User: The target is a bacterial bleomycin resistance protein.

Target sequence: MTQFLCAEPQLYVQDLDRALHFYTVQLGFSAAFVYGEPPFYTQVVRGGARLNLRHEDEPVIEPTRRERESLITATIALDDADALYAEYTAAGVPFAQALREEPWGARTFLVRDPDGNLLLFAGAGRS

Starting minibinder: GRRPGLTREEDIARLRRKIRRLKREQRQVKRDMRLLDAEFRRNYGRARAQGDRRAMARIKAEYLEWKYRLAGMLAGLKLSLLETQIDLAEAQ

Predicted starting complex, target first:
């Protein structure tokens, strides 16, 4: 039986160095590799979360639509959304949505990266 | 369709620059895939000659990991190049 090992979402960024700095310095990810001369592809990881960042000259989704419709780029599941939210607040992370409790019980917040990618961080509800 | 805020000539120039970049990046990935294969054969052969089973497993695992990474990069670059070439044809 085939085993699914993981999924690695691909995010597009207009400035790879800027994005890499944001994910590593503010969001606490580590760079698994940086590829290209000049660099055009990297993977950032934190725990089980793996995100591929690829250089693209232009936004892949029209920017005003992404913001207007809250088009989520990726959801990152957490064991403790409240703790991470406190960490990111202290780091000055720009939130698109502050920590809240969803109608289905999850604890969520949204982070916008420098390229407008929207990351939904979600932990289980407190019960 | 044409990028808003650009003349036709500016849009064509933008697309041509992107095509050149994508082709350069593809060549880099293809070259590195060949180098990866050659290094694997050399390092794995050396470990095998030494009977170092732990090194053999480590070398094979690293090779496969990078092989899959480069293959995924190449696939994405090929698709982007095709889409950009279509956009250029439509802009002309």

All structures and outcomes here come from computational predictions, not measurements. What does M73F do to the binder?

Model: The modelled interaction gets weaker, so the starting design stays the reference. Met73, on the binder's second helix, lies against the target's Phe33, Tyr35 and Tyr41. Phenylalanine instead meets Phe40, Tyr41 and Arg54, and hydrogen bonds from binder Gln28 and Ser80 are lost. A rigid ring may fit poorly among these aromatics.

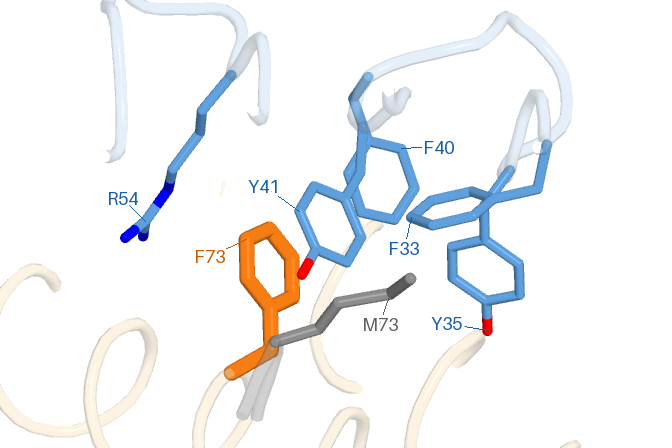
M73F, with the old side chain gray, the new one orange, and target Phe33, Tyr35, Phe40, Tyr41 and Arg54 blue. Throughout, dashed lines are the polar contacts of just the one model drawn; the discussion ignores those that don't recur across predictions.

User: What about L70W/S80D?

Model: This mutant is predicted to be damaging. Trp70 keeps leucine's contact with target Tyr35, and Asp80 turns serine's hydrogen bond to target Arg54 into a salt bridge. However, binder Met73 and Leu77 lose target Phe33 and Phe40 respectively, which may outweigh the added charge pairing.

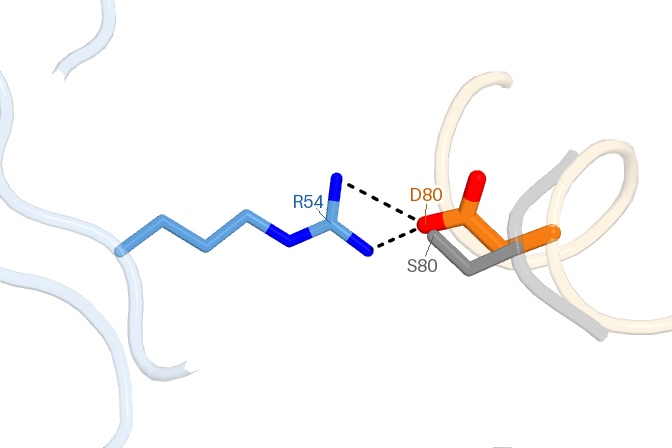
S80D beside target Arg54.

User: And R69L?

Model: It weakens the modelled interaction. Leucine still touches target Phe33 from the second helix, as arginine does, but binder Met73 loses that ring and Gln28 loses target Gly36. The longer arginine may support the surrounding fit.

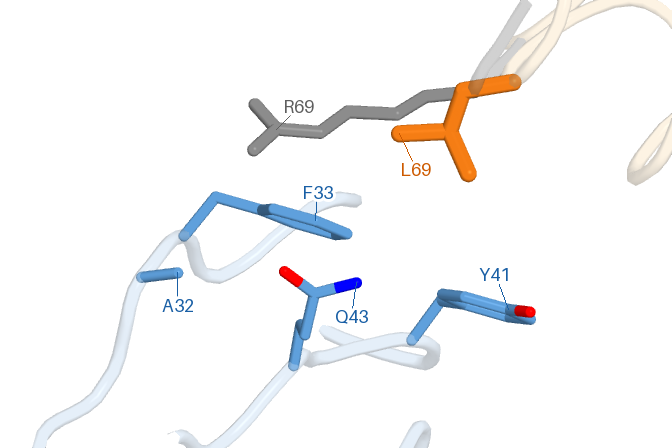
R69L with target Ala32, Phe33, Tyr41 and Gln43.

User: How does R3A/R21I fare?

Model: The pair is predicted to be tolerated, with no gain, so it is not kept. Loop residue Arg3 gives up its salt bridge to target Glu58. On the first helix, Arg21 gives up target His55 and a bridge to Asp57, which isoleucine only grazes. These bridges appear dispensable.

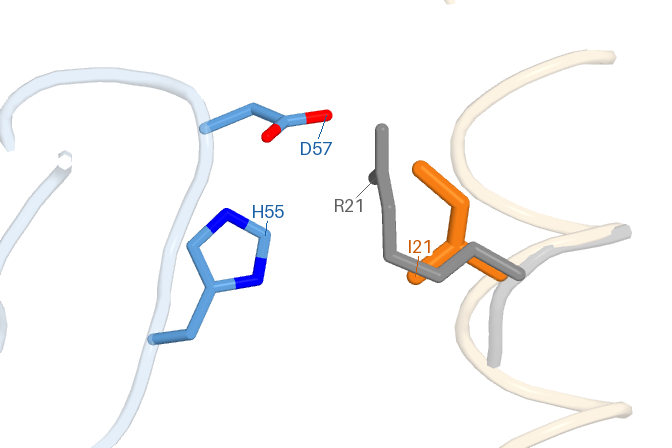
R21I near target His55 and Asp57.

User: What happens with K18I?

Model: The modelled interaction gets stronger, and this mutant becomes the reference. On the first helix, a salt bridge to target Glu56 gives way to isoleucine resting against Asp57. An exposed charge pair may be worth less here than a less flexible side chain covering the target's loop.

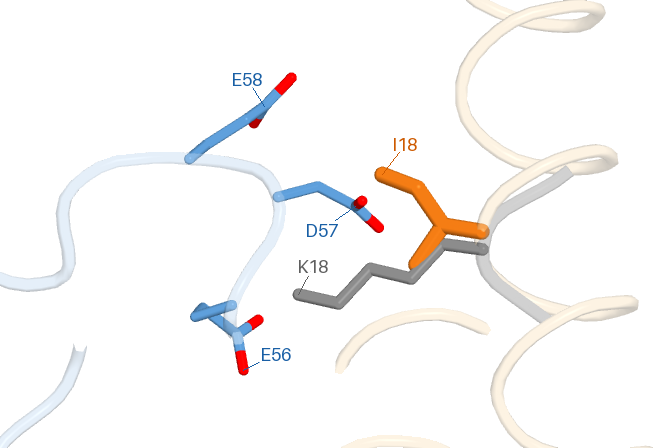
K18I with target Glu56, Asp57 and Glu58.

User: What does E25T/L77I do?

Model: It is predicted to be severely damaging. Thr25 retains the first helix's contact with target Phe40, but Ile77, on the second, leaves that ring and only brushes Arg54. Binder Gln28 and Ser80 also lose hydrogen bonds. Both new residues branch near the backbone, which may suit these helical sites poorly, though their effects cannot be separated.

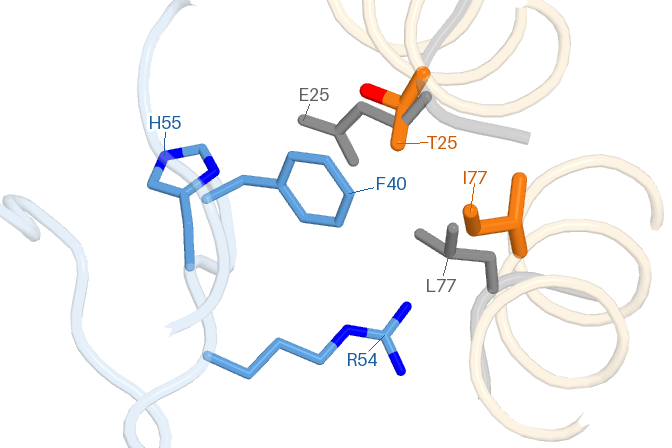
E25T/L77I with target Phe40, Arg54 and His55.

User: And R21K/L70A?

Model: The modelled interaction weakens. Lys21 stays against target His55 and Asp57 but lacks arginine's salt bridge, while Ala70 no longer reaches target Tyr35. Since an earlier mutant tolerates losing that bridge, the missing leucine is the likelier cause.

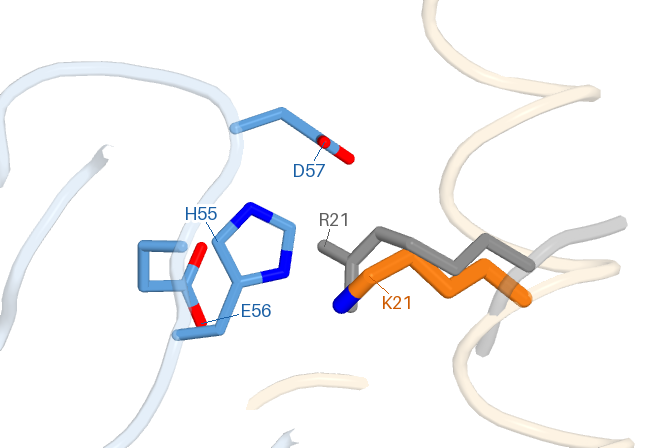
R21K beside target His55, Glu56 and Asp57.

User: What about E25T/M73F?

Model: Predicted binding is far weaker. In the reference, Glu25 touches target Phe40, and Met73 touches Phe33, Tyr35 and Tyr41. The mutant cannot be placed reliably, so its contacts are unknown, although M73F is already unfavorable alone.

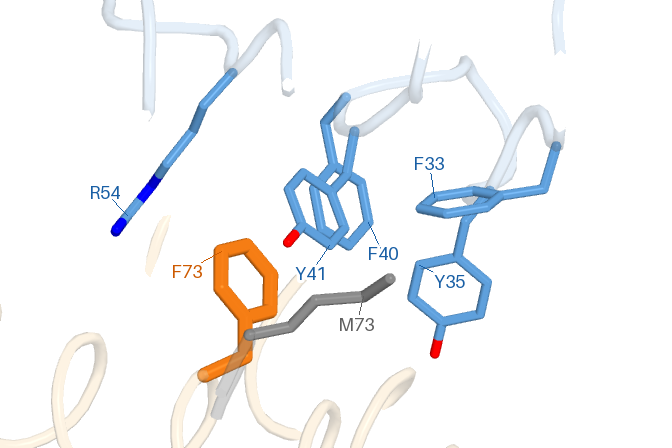
M73F with target Phe33, Tyr35, Phe40, Tyr41 and Arg54.

User: How does R69F/L77V compare?

Model: These swaps are predicted to be damaging. Phe69 extends from target Phe33 to Tyr35 and Tyr41 and removes a positive charge near target Arg50. Yet the shorter Val77 loses target Phe40, binder Trp66 loses Phe33, and Ser80 loses its bond to Arg54. The added aromatic contact apparently cannot compensate.

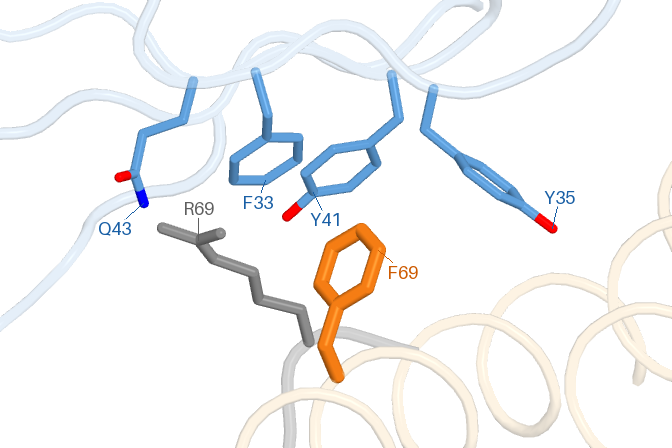
R69F among target Phe33, Tyr35, Tyr41 and Gln43.

User: What comes of D32N/L77M?

Model: The modelled interaction gets much weaker. In the reference, Asp32 on the first helix hydrogen-bonds to target Tyr35, and Leu77 lies against Phe40. Neutral asparagine might accept that bond less well, but no dependable arrangement emerges for the mutant, so the cause stays open.

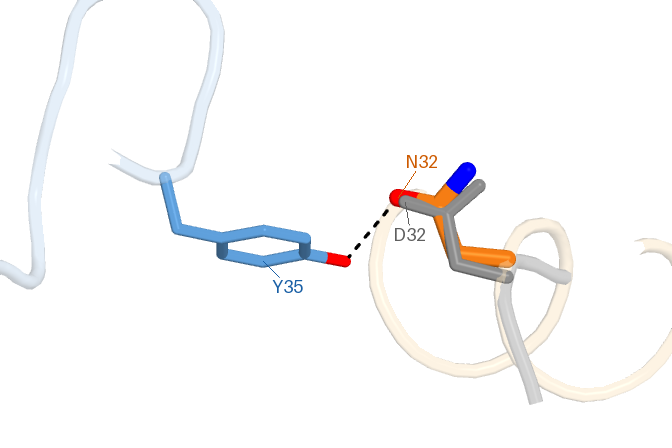
D32N beside target Tyr35.

User: And R69Y/S80A?

Model: Heavy damage is predicted. Arg69 normally touches target Phe33, and Ser80 bonds to target Arg54 through a hydroxyl that alanine lacks. That loss may matter, but the mutant's placement is too uncertain to blame either swap.

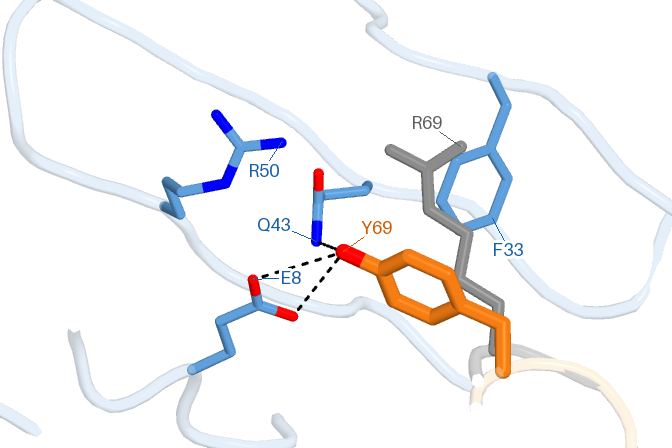
R69Y with target Glu8, Phe33, Gln43 and Arg50.

User: What does E25P/V29A do?

Model: It makes the modelled interaction weaker. Pro25 adds target Tyr35 and Gly36 to the Phe40 contact, and Ala29 keeps valine's contact with Tyr35. However, the binder shifts, pulling its Arg14 off target Glu58 and its Ile18 off Asp57. Proline may distort the first helix.

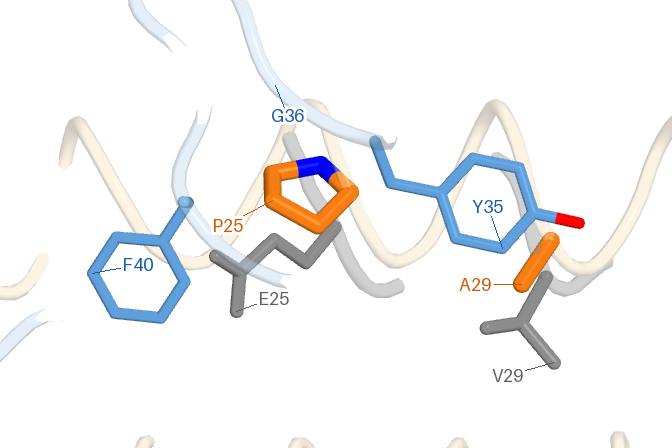
E25P/V29A with target Tyr35, Gly36 and Phe40, the old binder overlaid on the new pose.

User: How about R3K/V29W?

Model: This mutant is predicted to be damaging. Lys3 preserves the salt bridge to target Glu58, whereas Trp29 hardly reaches Tyr35, which valine sits against. Binder Met73 also moves from target Phe33 to Phe40. Tryptophan's bulk is the more plausible problem.

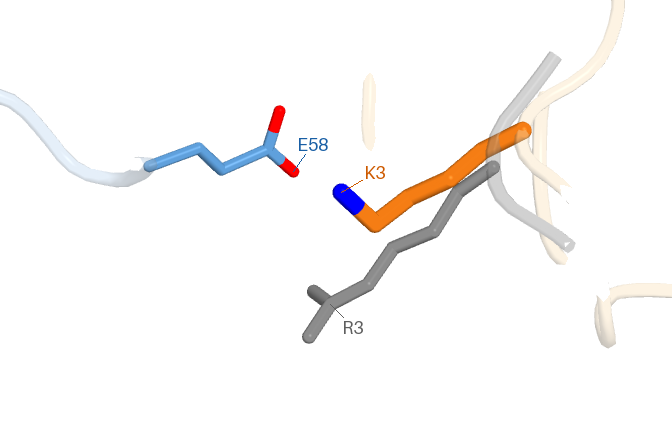
R3K beside target Glu58.

User: What happens with Q26M/M73I?

Model: The pair is predicted to be advantageous and joins K18I in the reference. Ile73 keeps target Tyr35 and Tyr41 and trades Phe33 for Phe40, while binder Ile18 loses target Asp57. Position 26 has no lasting target contact before or after. A better fit of compact isoleucine among the rings is plausible, but neither swap is tested alone.

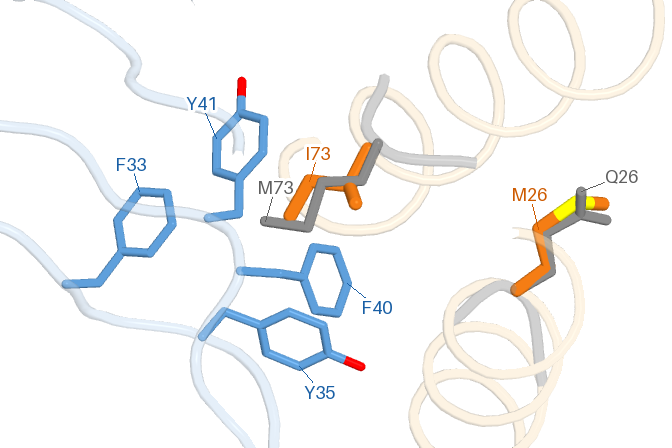
Q26M/M73I with target Phe33, Tyr35, Phe40 and Tyr41.

User: And E25Q?

Model: The modelled interaction is essentially unchanged, and the reference stays. Glutamine lies against target Phe40 as glutamate does, suggesting that this contact needs no charge. Binder Arg21 loses some contact with target Asp57 at no evident cost.

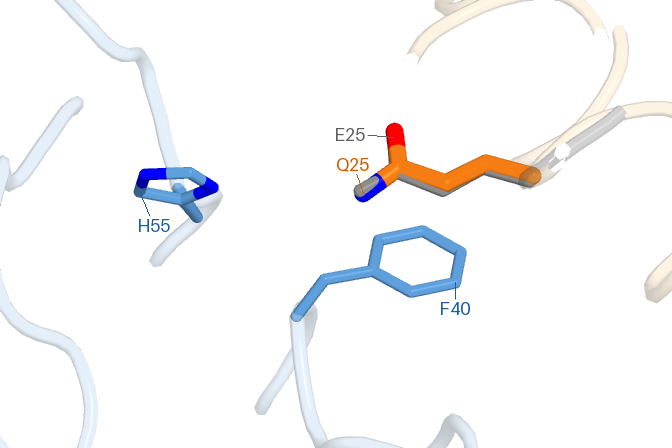
E25Q near target Phe40 and His55.

User: What about E25Q/Y68R?

Model: Here the modelled interaction gets stronger, and both swaps enter the reference. Gln25 again keeps target Phe40. Because E25Q alone is neutral, the gain points to Y68R, at least alongside Gln25. Neither tyrosine nor arginine at this second-helix position steadily touches the target, so contacts do not explain it.

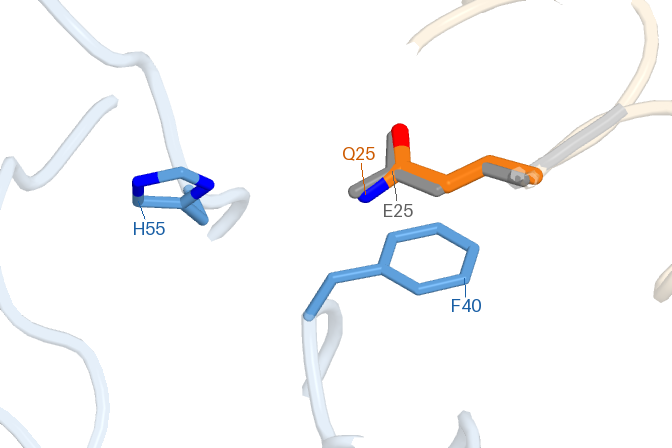
E25Q with target Phe40 and His55.

User: What does L77Y do?

Model: It is predicted to be damaging. Tyrosine touches target Phe40 and Arg54, as leucine does in this reference, but binder Ile73 loses Tyr35 and Phe40, and Gly76 loses its backbone hydrogen bond to Arg54. The larger ring probably pushes its neighbors away from the target.

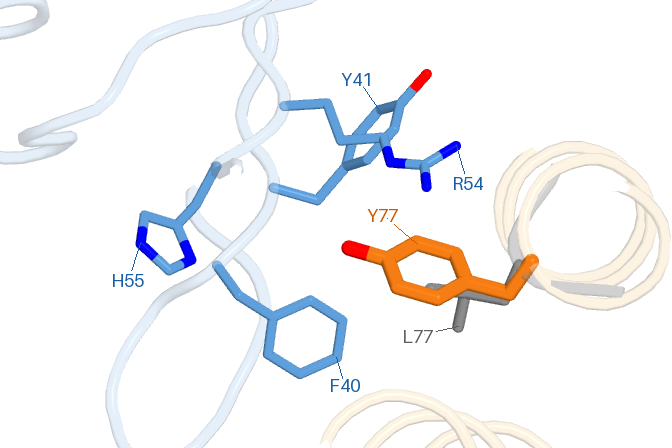
L77Y with target Phe40, Tyr41, Arg54 and His55.

User: Which design comes out best, and what does this target want?

Model: The best carries K18I/E25Q/Q26M/Y68R/I73 in place of Met73, with a confidently predicted interface and a far stronger modelled interaction than the start.

Final sequence: GRRPGLTREEDIARLRRIIRRLKRQMRQVKRDMRLLDAEFRRNYGRARAQGDRRAMARIKAEYLEWKRRLAGILAGLKLSLLETQIDLAEAQ

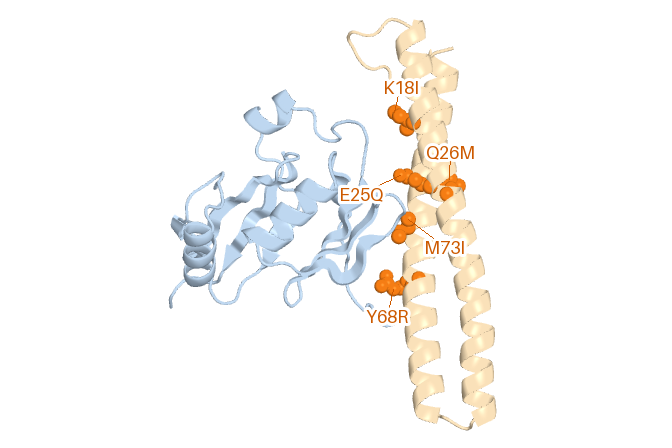
The final complex, with the target pale blue, the binder pale orange and changed side chains as orange spheres.

The predictions favor medium-sized aliphatic side chains against the target's aromatic strands: binder Val29 and Leu70 on Tyr35, Ile73 among Tyr35, Phe40 and Tyr41, and Leu77 on Phe40 and Arg54. Binder Trp66 and Arg69 cover target Phe33, and either glutamate or glutamine at 25 suits Phe40.

Polar contacts surround this patch. Binder Gln28 and Asp32 hydrogen-bond to target Tyr35, and Gly76 and Ser80 to Arg54. Binder Arg3, Arg14 and Arg21 pair with the target's acidic loop from Glu56 to Glu58, though Arg3 and Arg21 appear replaceable. Isoleucine is favored at 18 and arginine at 68, although neither holds a steady contact in the final complex.

The predictions argue against aromatic rings at binder positions 73 and 77 and leucine at 69. Less certainly, since the swaps come paired, they disfavor threonine or proline at 25, tryptophan at 29, and replacing Asp32, Leu70, Leu77 or Ser80. Preserving the fit on the aromatic patch appears to matter more than adding salt bridges.